Nanobody variants against a rhodanese-like protein

A loop proline, wedged between an aspartate and a serine, was the landmark of this site on a rhodanese-like domain-containing protein from Pseudomonadota. Every structure and binding effect described here is a computer prediction rather than a measurement.

Target: MKRSITPSELAKRLETGGAPLILDVRRTEDAQADPSQVPGAEGRDPTEAEVWAAELPPDREVVIYCKHGRSISNTVLETLQARGVNACFIEGGLTAWNEAADDKPHVEKS

Starting nanobody: QVQLVESGGGLVQAGGSLRLSCAASGSPLSIYAVGWYRQAPGKQRELVAAIGSGWPNNYADSVKGRFTLSRDNAKNTVYLQMNSLKPEDTAVYYCNVKGRRDYWGQGTQVTVSS

The predicted pose of the binder on its target:
């Protein structure tokens, strides 16, 4: 599995069924600053990834995300992959997911 | 498509309580993070409280200890219990479901008299 999935690729997966297990691995302060979540996502503390990774359903595809898709997502991904979990992260994180709805044509002003 | 309807607003004296409801149809609220926002005349809309999945409820500092969020999945409704109300809580309160699409209710007026 590729290390990352774009917001557009994930959106297509959600529309066609067979949605992956989506985990919100933002730090608490980032989740408090932006309470939005990808629909169906469950929050998981990234510092406890070793613990909750053992509880994941076997053979389920997993998509994780943090705020920007950088250090936290990479660290958590490495933990999941070391346990054989089929996982990737959202490229650009929640920020990119929220902006991906901006696929409308240019809106003319006045 | 998700429709949100707020209710429970009204006029209340300072120190009083109100419970706002955000009832949804079209989709289960359980899959969404749900937020309450408020907007006073001449001010920007501000986040009051939010409830997500797998995270503690989030409260603005100005309402911590006075407001409590809860969710009733069987009724597809989110509640905002507002206690110890102050005149500065006067605003239109909106519920919002955020994610790929933003869904907003029509708002409910809360007026707190001194």
């Amino acid at each position: 599995m590729k290390r990352s999935i774009t917001p557009s690729e994930l959106a297509k997966r959600l529309e066609t069924g067979g949605a992956p297990l989506i985990l919100d691995v933002r730090r608490t302060e980032d989740a408090q600053a932006d309470p939005s979540q990808v629909p169906g996502a469950e929050g998981r503390d990234p510092t406890e990834a070793e613990v909750w990774a053992a509880e994941l359903p076997p053979d389920r595809e997993v998509v994780i995300y943090c705020k920007h898709g950088r250090s936290i997502s990479n660290t958590v991904l490495e933990t999941l992959q070391a346990r054989g979990v089929n996982a990737c992260f959202i490229e650009g994180g929640l920020t990119a997911w929220n902006e991906a709805a901006d696929d409308k044509p240019h809106v003319e002003k006045s | 498509q998700v429709q949100l309807v707020e209710s429970g607003g009204g006029l209340v004296q300072a120190g009083g309580s109100l419970r706002l409801s955000c009832a949804a149809s079209g989709s289960p609220l359980s899959i969404y993070a749900v937020g309450w926002y408020r907007q006073a005349p001449g001010k920007q809309r501000e986040l009051v409280a939010a409830i997500g999945s797998g995270w503690p409820n989030n409260y603005a500092d100005s309402v911590k200890g006075r407001f409590t969020l809860s969710r009733d999945n069987a009724k597809n409704t989110v509640y905002l219990q507002m206690n110890s109300l102050k005149p500065e809580d006067t605003a239109v309160y909106y519920c919002n479901v955020k994610g790929r699409r933003d869904y907003w209710g029509q708002g409910t007026q809360v007026t707190v008299s001194s």

Numbering runs sequentially along each chain rather than by an antibody scheme. That proline, target Pro35, initially lay against the binder's framework Leu47 and CDR2 Ala50. CDR1 followed the target loop from Ser36 to Gly40, CDR2 reached Gln32 and Gly43, and CDR3 met the helix bearing Trp97. Each variant was built on the best design so far, the baseline, and compared with it.

1. Tyr32Leu, in CDR1, was predicted to impair binding severely. The tyrosine had rested on target Pro39, and with leucine the complex could not be modelled reliably. Aromatic rings stack well on proline, and leucine may have been a poor substitute for that flat surface.

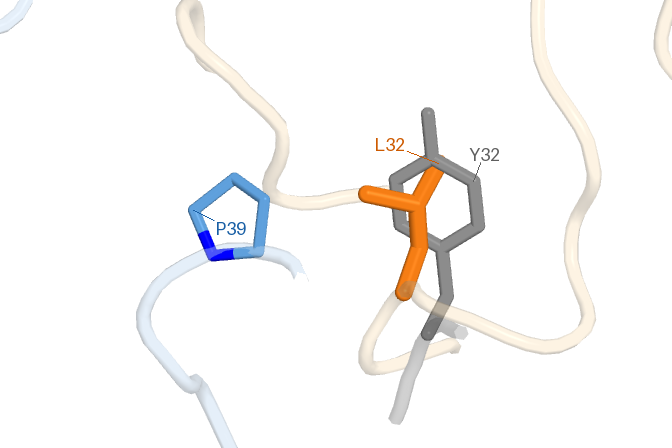
Tyr32Leu beside target Pro39, with the old side chain gray, the new one orange and target residues blue. Here and below, any dashes link polar atoms that lie close in one sampled model; the discussion ignores those that don't recur across predictions.

2. Gly99Asn, in CDR3, was superior by the score and became the baseline. Glycine had only grazed target Pro39, Trp97 and Asn98. Asparagine packed against Pro39, probably filling unused space, while binder Lys98 gained contact with target Asn98.

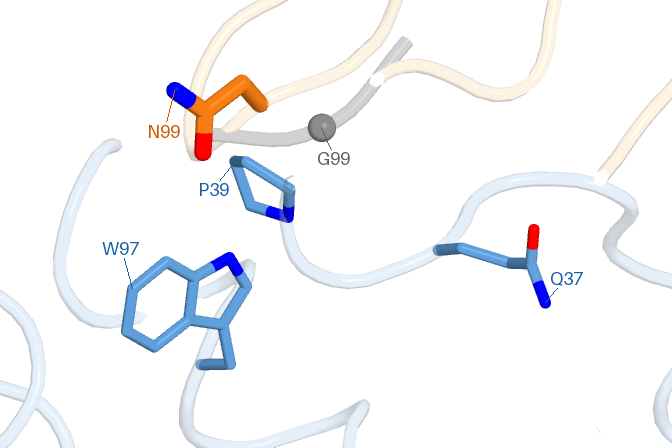
Gly99Asn with target Gln37, Pro39 and Trp97.

3. Gly52Met + Ser53Asn + Asn58Ser, all in CDR2, were predicted to improve binding greatly and were carried forward. Where glycine had skimmed target Gln37, methionine lay across Ala31, Gln32 and Pro35. Asn53 kept the backbone hydrogen bonds to target Gln37 and Gly43 but exchanged a bond to Glu42 for packing. Ser58 still touched target Gln32 without bonding to it. Elsewhere, binder Ala33 reached target Pro35, and binder Asn99 and Arg100 gained hydrogen bonds to target Trp97 and Asn98, respectively. Methionine's added nonpolar surface is a plausible cause, but no variant isolated it.

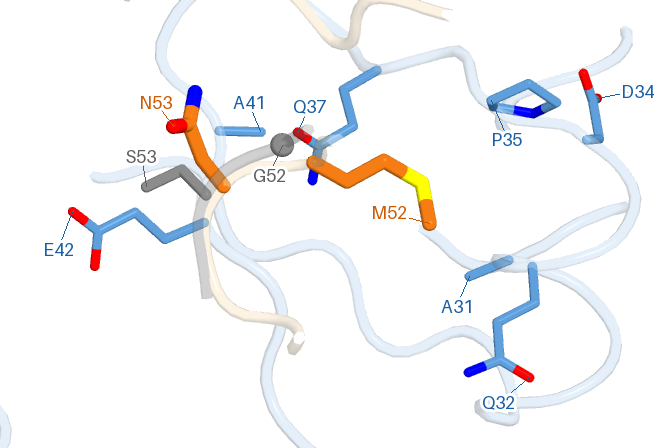
Ser53Asn and Gly52Met with target Ala31, Gln32, Pro35, Gln37 and Glu42.

4. Ala33Val + Ala50Trp + Asn99Leu, one in each CDR, scored as inferior. The larger residues at 33 and 50 reached no new partners, and leucine lost asparagine's hold on target Pro39 and Trp97. Binder Ser58 and Arg100 also shed contacts. Crowding, the missing amide or both could have been responsible.

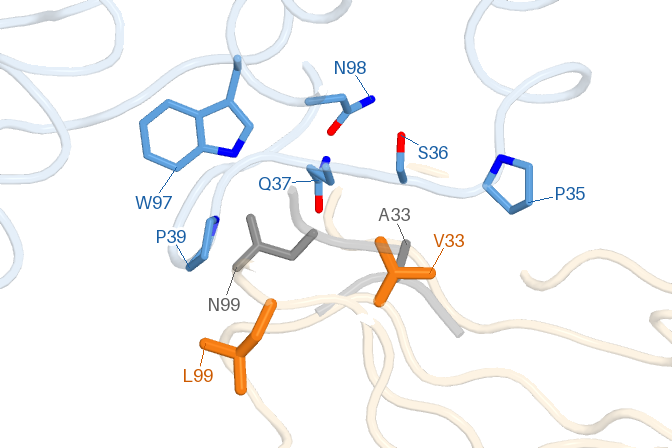
Ala33Val and Asn99Leu with target Pro35, Ser36, Gln37, Pro39 and Trp97.

5. Tyr32Gly + Ala33Arg + Arg100Gly was far inferior by the score, and no dependable pose emerged. The glycines removed side chains that had covered target Pro39, Trp97 and Ala101, while arginine replaced a small methyl group facing Pro35 to Gln37. Losing the tyrosine might have sufficed, given variant 1.

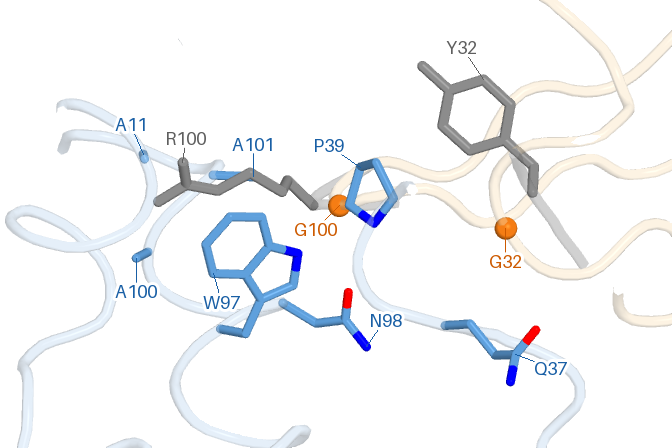
Arg100Gly and Tyr32Gly, laid onto the earlier design's pose, with target Pro39, Trp97 and Ala101.

6. Asn99Gly, a reversion, was predicted to impair binding. Glycine bonded to target Trp97 through its backbone but no longer packed on Pro39. Binder Arg100 gained target Ala11 and lost its bond to Asn98, and binder Ala33 and Ser58 each lost a contact. The asparagine seemed to steady more than its immediate surroundings.

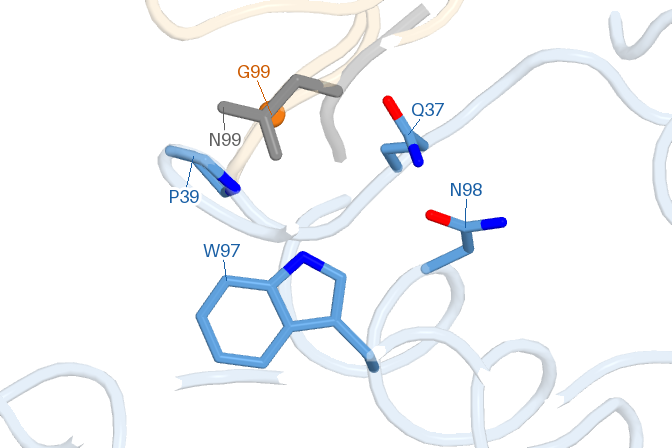
Asn99Gly with target Gln37, Pro39, Trp97 and Asn98.

7. With Asn99Arg, predicted binding was greatly impaired. Arginine gave up target Pro39 and Trp97 and merely brushed Asn98 and Pro105. Binder Arg100 formed a salt bridge with target Asp103 but lost its bond to Asn98, while CDR1 lost packing on both loop prolines. The long, charged side chain probably did not fit where the compact amide had.

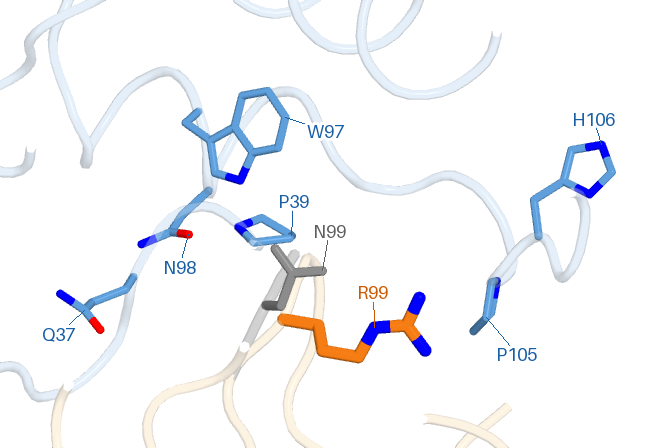
Asn99Arg with target Pro39, Trp97, Asn98 and Pro105.

8. Gly54Lys, in CDR2, was inferior by the score. Glycine had scarcely met target Gly43, whereas lysine packed on Glu42 and Gly43, and binder Asn53 gained a bond to the backbone of target Ala41. Only binder Ala33's contact with target Pro35 was lost, so the contacts explain little. The binder loop may need glycine's backbone freedom.

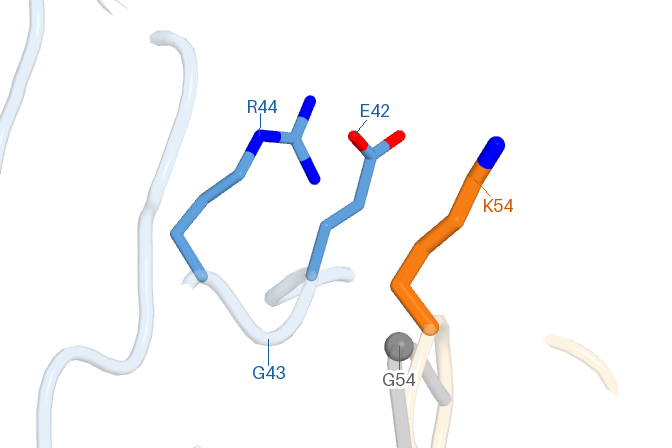
Gly54Lys with target Glu42, Gly43 and Arg44.

9. Gly54Asn + Ser58Asp + Asn99Gly was predicted to impair binding sharply. Asn54 added packing on target Glu42 and a bond to the Gly43 backbone, and Asp58 stayed against target Gln32. Gly99, however, lost both asparagine contacts. That reversion had been costly alone, and the CDR2 mutations may have deepened the loss.

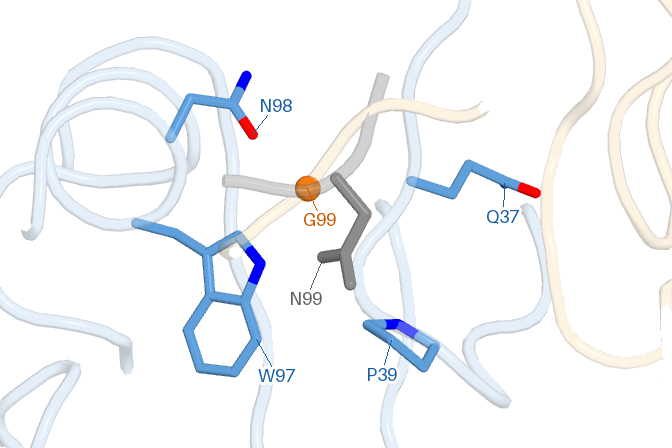
Asn99Gly with target Gln37, Pro39, Trp97 and Asn98.

10. Ile31Val, in CDR1, left predicted binding essentially unchanged, and the baseline kept isoleucine. Both residues packed on target Pro39 and made a backbone-to-backbone hydrogen bond with Gly40, so the extra carbon appeared dispensable.

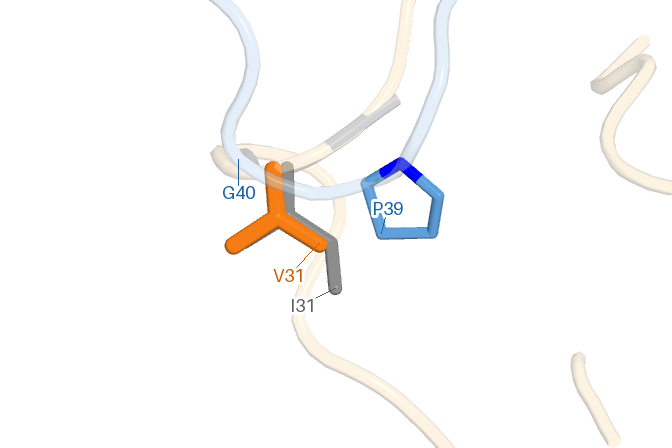
Ile31Val with target Pro39 and Gly40.

11. Gly54Leu + Ser58Leu + Arg100His scored as greatly inferior. No trustworthy complex was obtained, so the new contacts could not be read. The leucines added bulk where small residues had faced target Gly43 and Gln32, and histidine replaced a flexible chain lying along target Trp97. Their separate effects remained unknown.

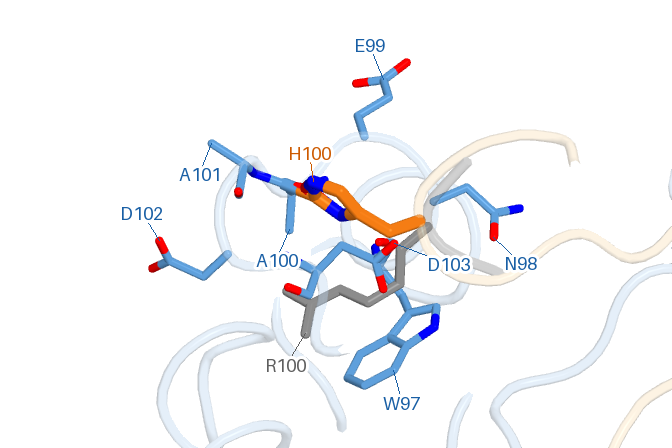
Arg100His with target Trp97, Asn98, Ala100 and Ala101.

12. For Ile31Gly + Lys98His + Asn99Gly, the prediction was heavily impaired binding. Gly31 kept the backbone bond to target Gly40, and His98 retained target Ser36 while adding a bond to Asn98. Both glycines, though, surrendered packing on target Pro39. Uncovering that proline plausibly outweighed the new bond.

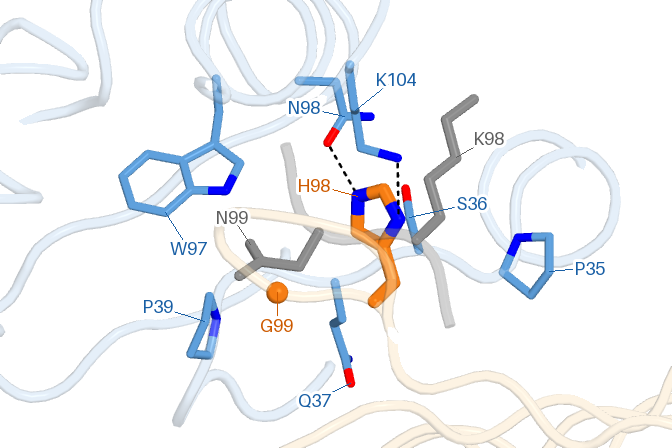
Lys98His and Asn99Gly with target Ser36, Pro39, Trp97 and Asn98.

13. Ala33Arg + Gly54Arg + Trp55Tyr was far inferior by the score and gave no credible pose. Tryptophan had spanned target Asp24, Thr28, Ala31 and Gly43, but tyrosine's fit could not be judged. Both arginines replaced tiny residues and may have crowded the target loop.

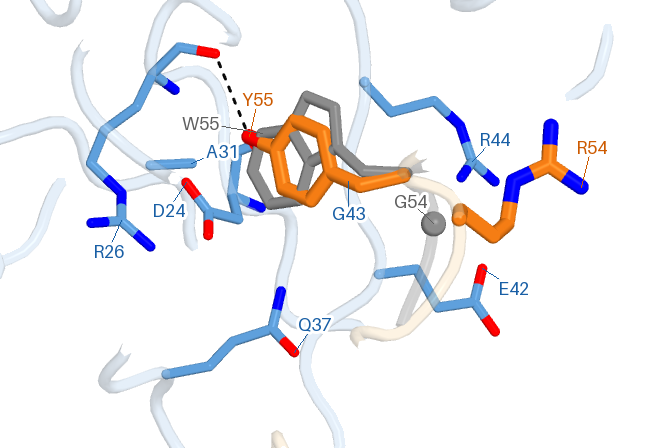
Trp55Tyr and Gly54Arg with target Asp24, Ala31, Glu42 and Gly43.

14. Arg100Gln, in CDR3, was about level by the score and was not adopted. Glutamine preserved the hydrogen bonds to target Trp97 and Asn98 and the packing on Trp97 and Ala101, and also touched Lys104. Arginine's positive charge therefore seemed unnecessary.

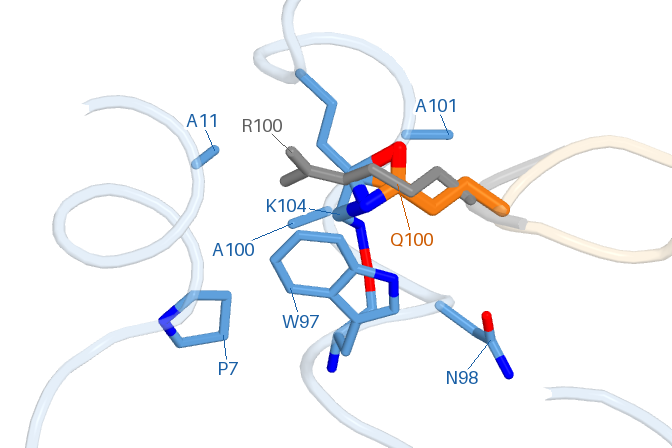
Arg100Gln with target Trp97, Asn98, Ala101 and Lys104.

15. Trp55Ile, in CDR2, was predicted to improve binding and gave the next baseline. Isoleucine kept target Ala31 and Gly43 but let go of Asp24 and Thr28. Binder Pro56 and Lys98 gained backbone hydrogen bonds to target Gln32 and Ser36, respectively, suggesting that the smaller side chain let the nanobody settle closer.

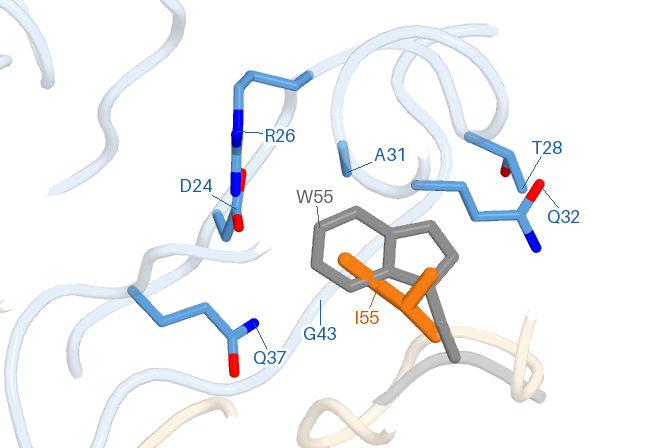
Trp55Ile with target Asp24, Thr28, Ala31, Gln32 and Gly43.

16. Gly54Ala + Ile55Leu + Asn99Tyr proved inferior by the score. Alanine packed on target Glu42 and Gly43, leucine matched isoleucine's partners, and tyrosine kept target Pro39 but not the Trp97 bond. Bonding to target Gln32 shifted from binder Pro56 to Asn57 and Ser58, while binder Ile31 and Asn53 lost packing. No single mutation could be blamed.

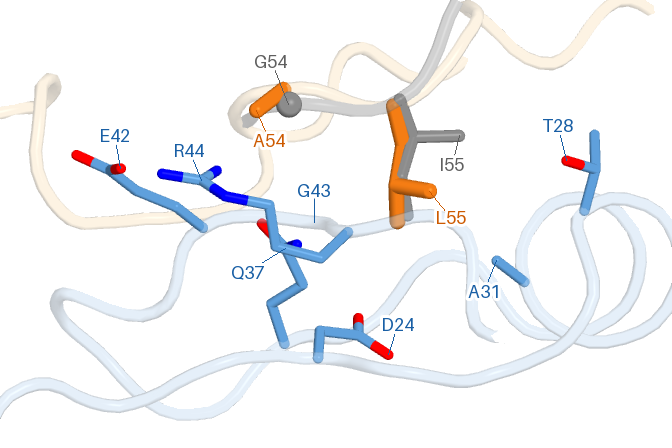
Ile55Leu and Gly54Ala with target Ala31, Glu42 and Gly43.

17. Ala50Ile, in CDR2, was predicted to impair binding. Isoleucine still touched target Pro35, but binder Leu47 lost that proline, and binder Ala33 lost target Ser36 and Gln37. The added bulk probably propped the surfaces apart, as tryptophan may have done in variant 4.

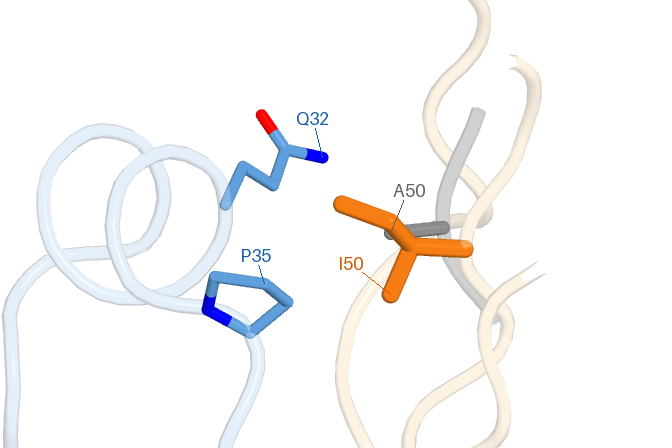
Ala50Ile with target Gln32 and Pro35.

Variant 15 was the best design overall, carrying Gly52Met + Ser53Asn + Trp55Ile + Asn58Ser + Gly99Asn. It was far superior to the starting nanobody by the score, and its interface was modelled with confidence.

Final nanobody: QVQLVESGGGLVQAGGSLRLSCAASGSPLSIYAVGWYRQAPGKQRELVAAIMNGIPNSYADSVKGRFTLSRDNAKNTVYLQMNSLKPEDTAVYYCNVKNRRDYWGQGTQVTVSS

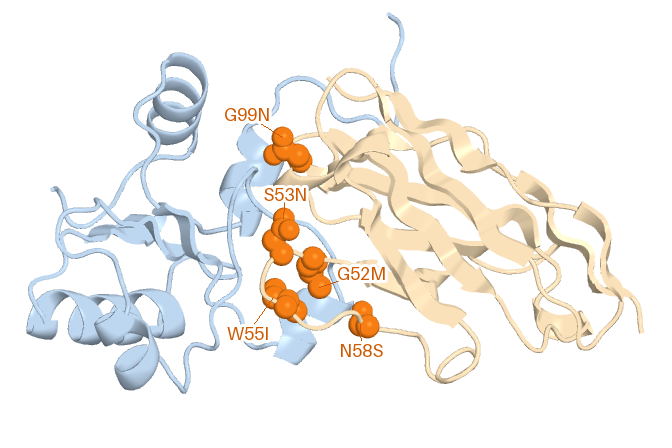
The whole final complex, with the target pale blue, the binder pale orange and side chains that differ from the start as orange spheres.

The predictions favor close coverage of the target's two loop prolines. Around target Pro35, they favor small residues at binder 33 and 50, beside Leu47 and Met52, although the evidence for Ala33 and Met52 came only from combined mutations. Around target Pro39, they favor Tyr32, isoleucine or valine at 31, and the compact amide of Asn99, which also bonded to target Trp97.

At the edges, the predictions favor isoleucine over tryptophan at binder 55, accept arginine or glutamine at 100, and support preserving the backbone bonds from binder 31 and 53 to the target loop. They argue against removing the ring at 32, enlarging Ala50, or replacing Asn99 or Gly54, even when the replacement adds contacts.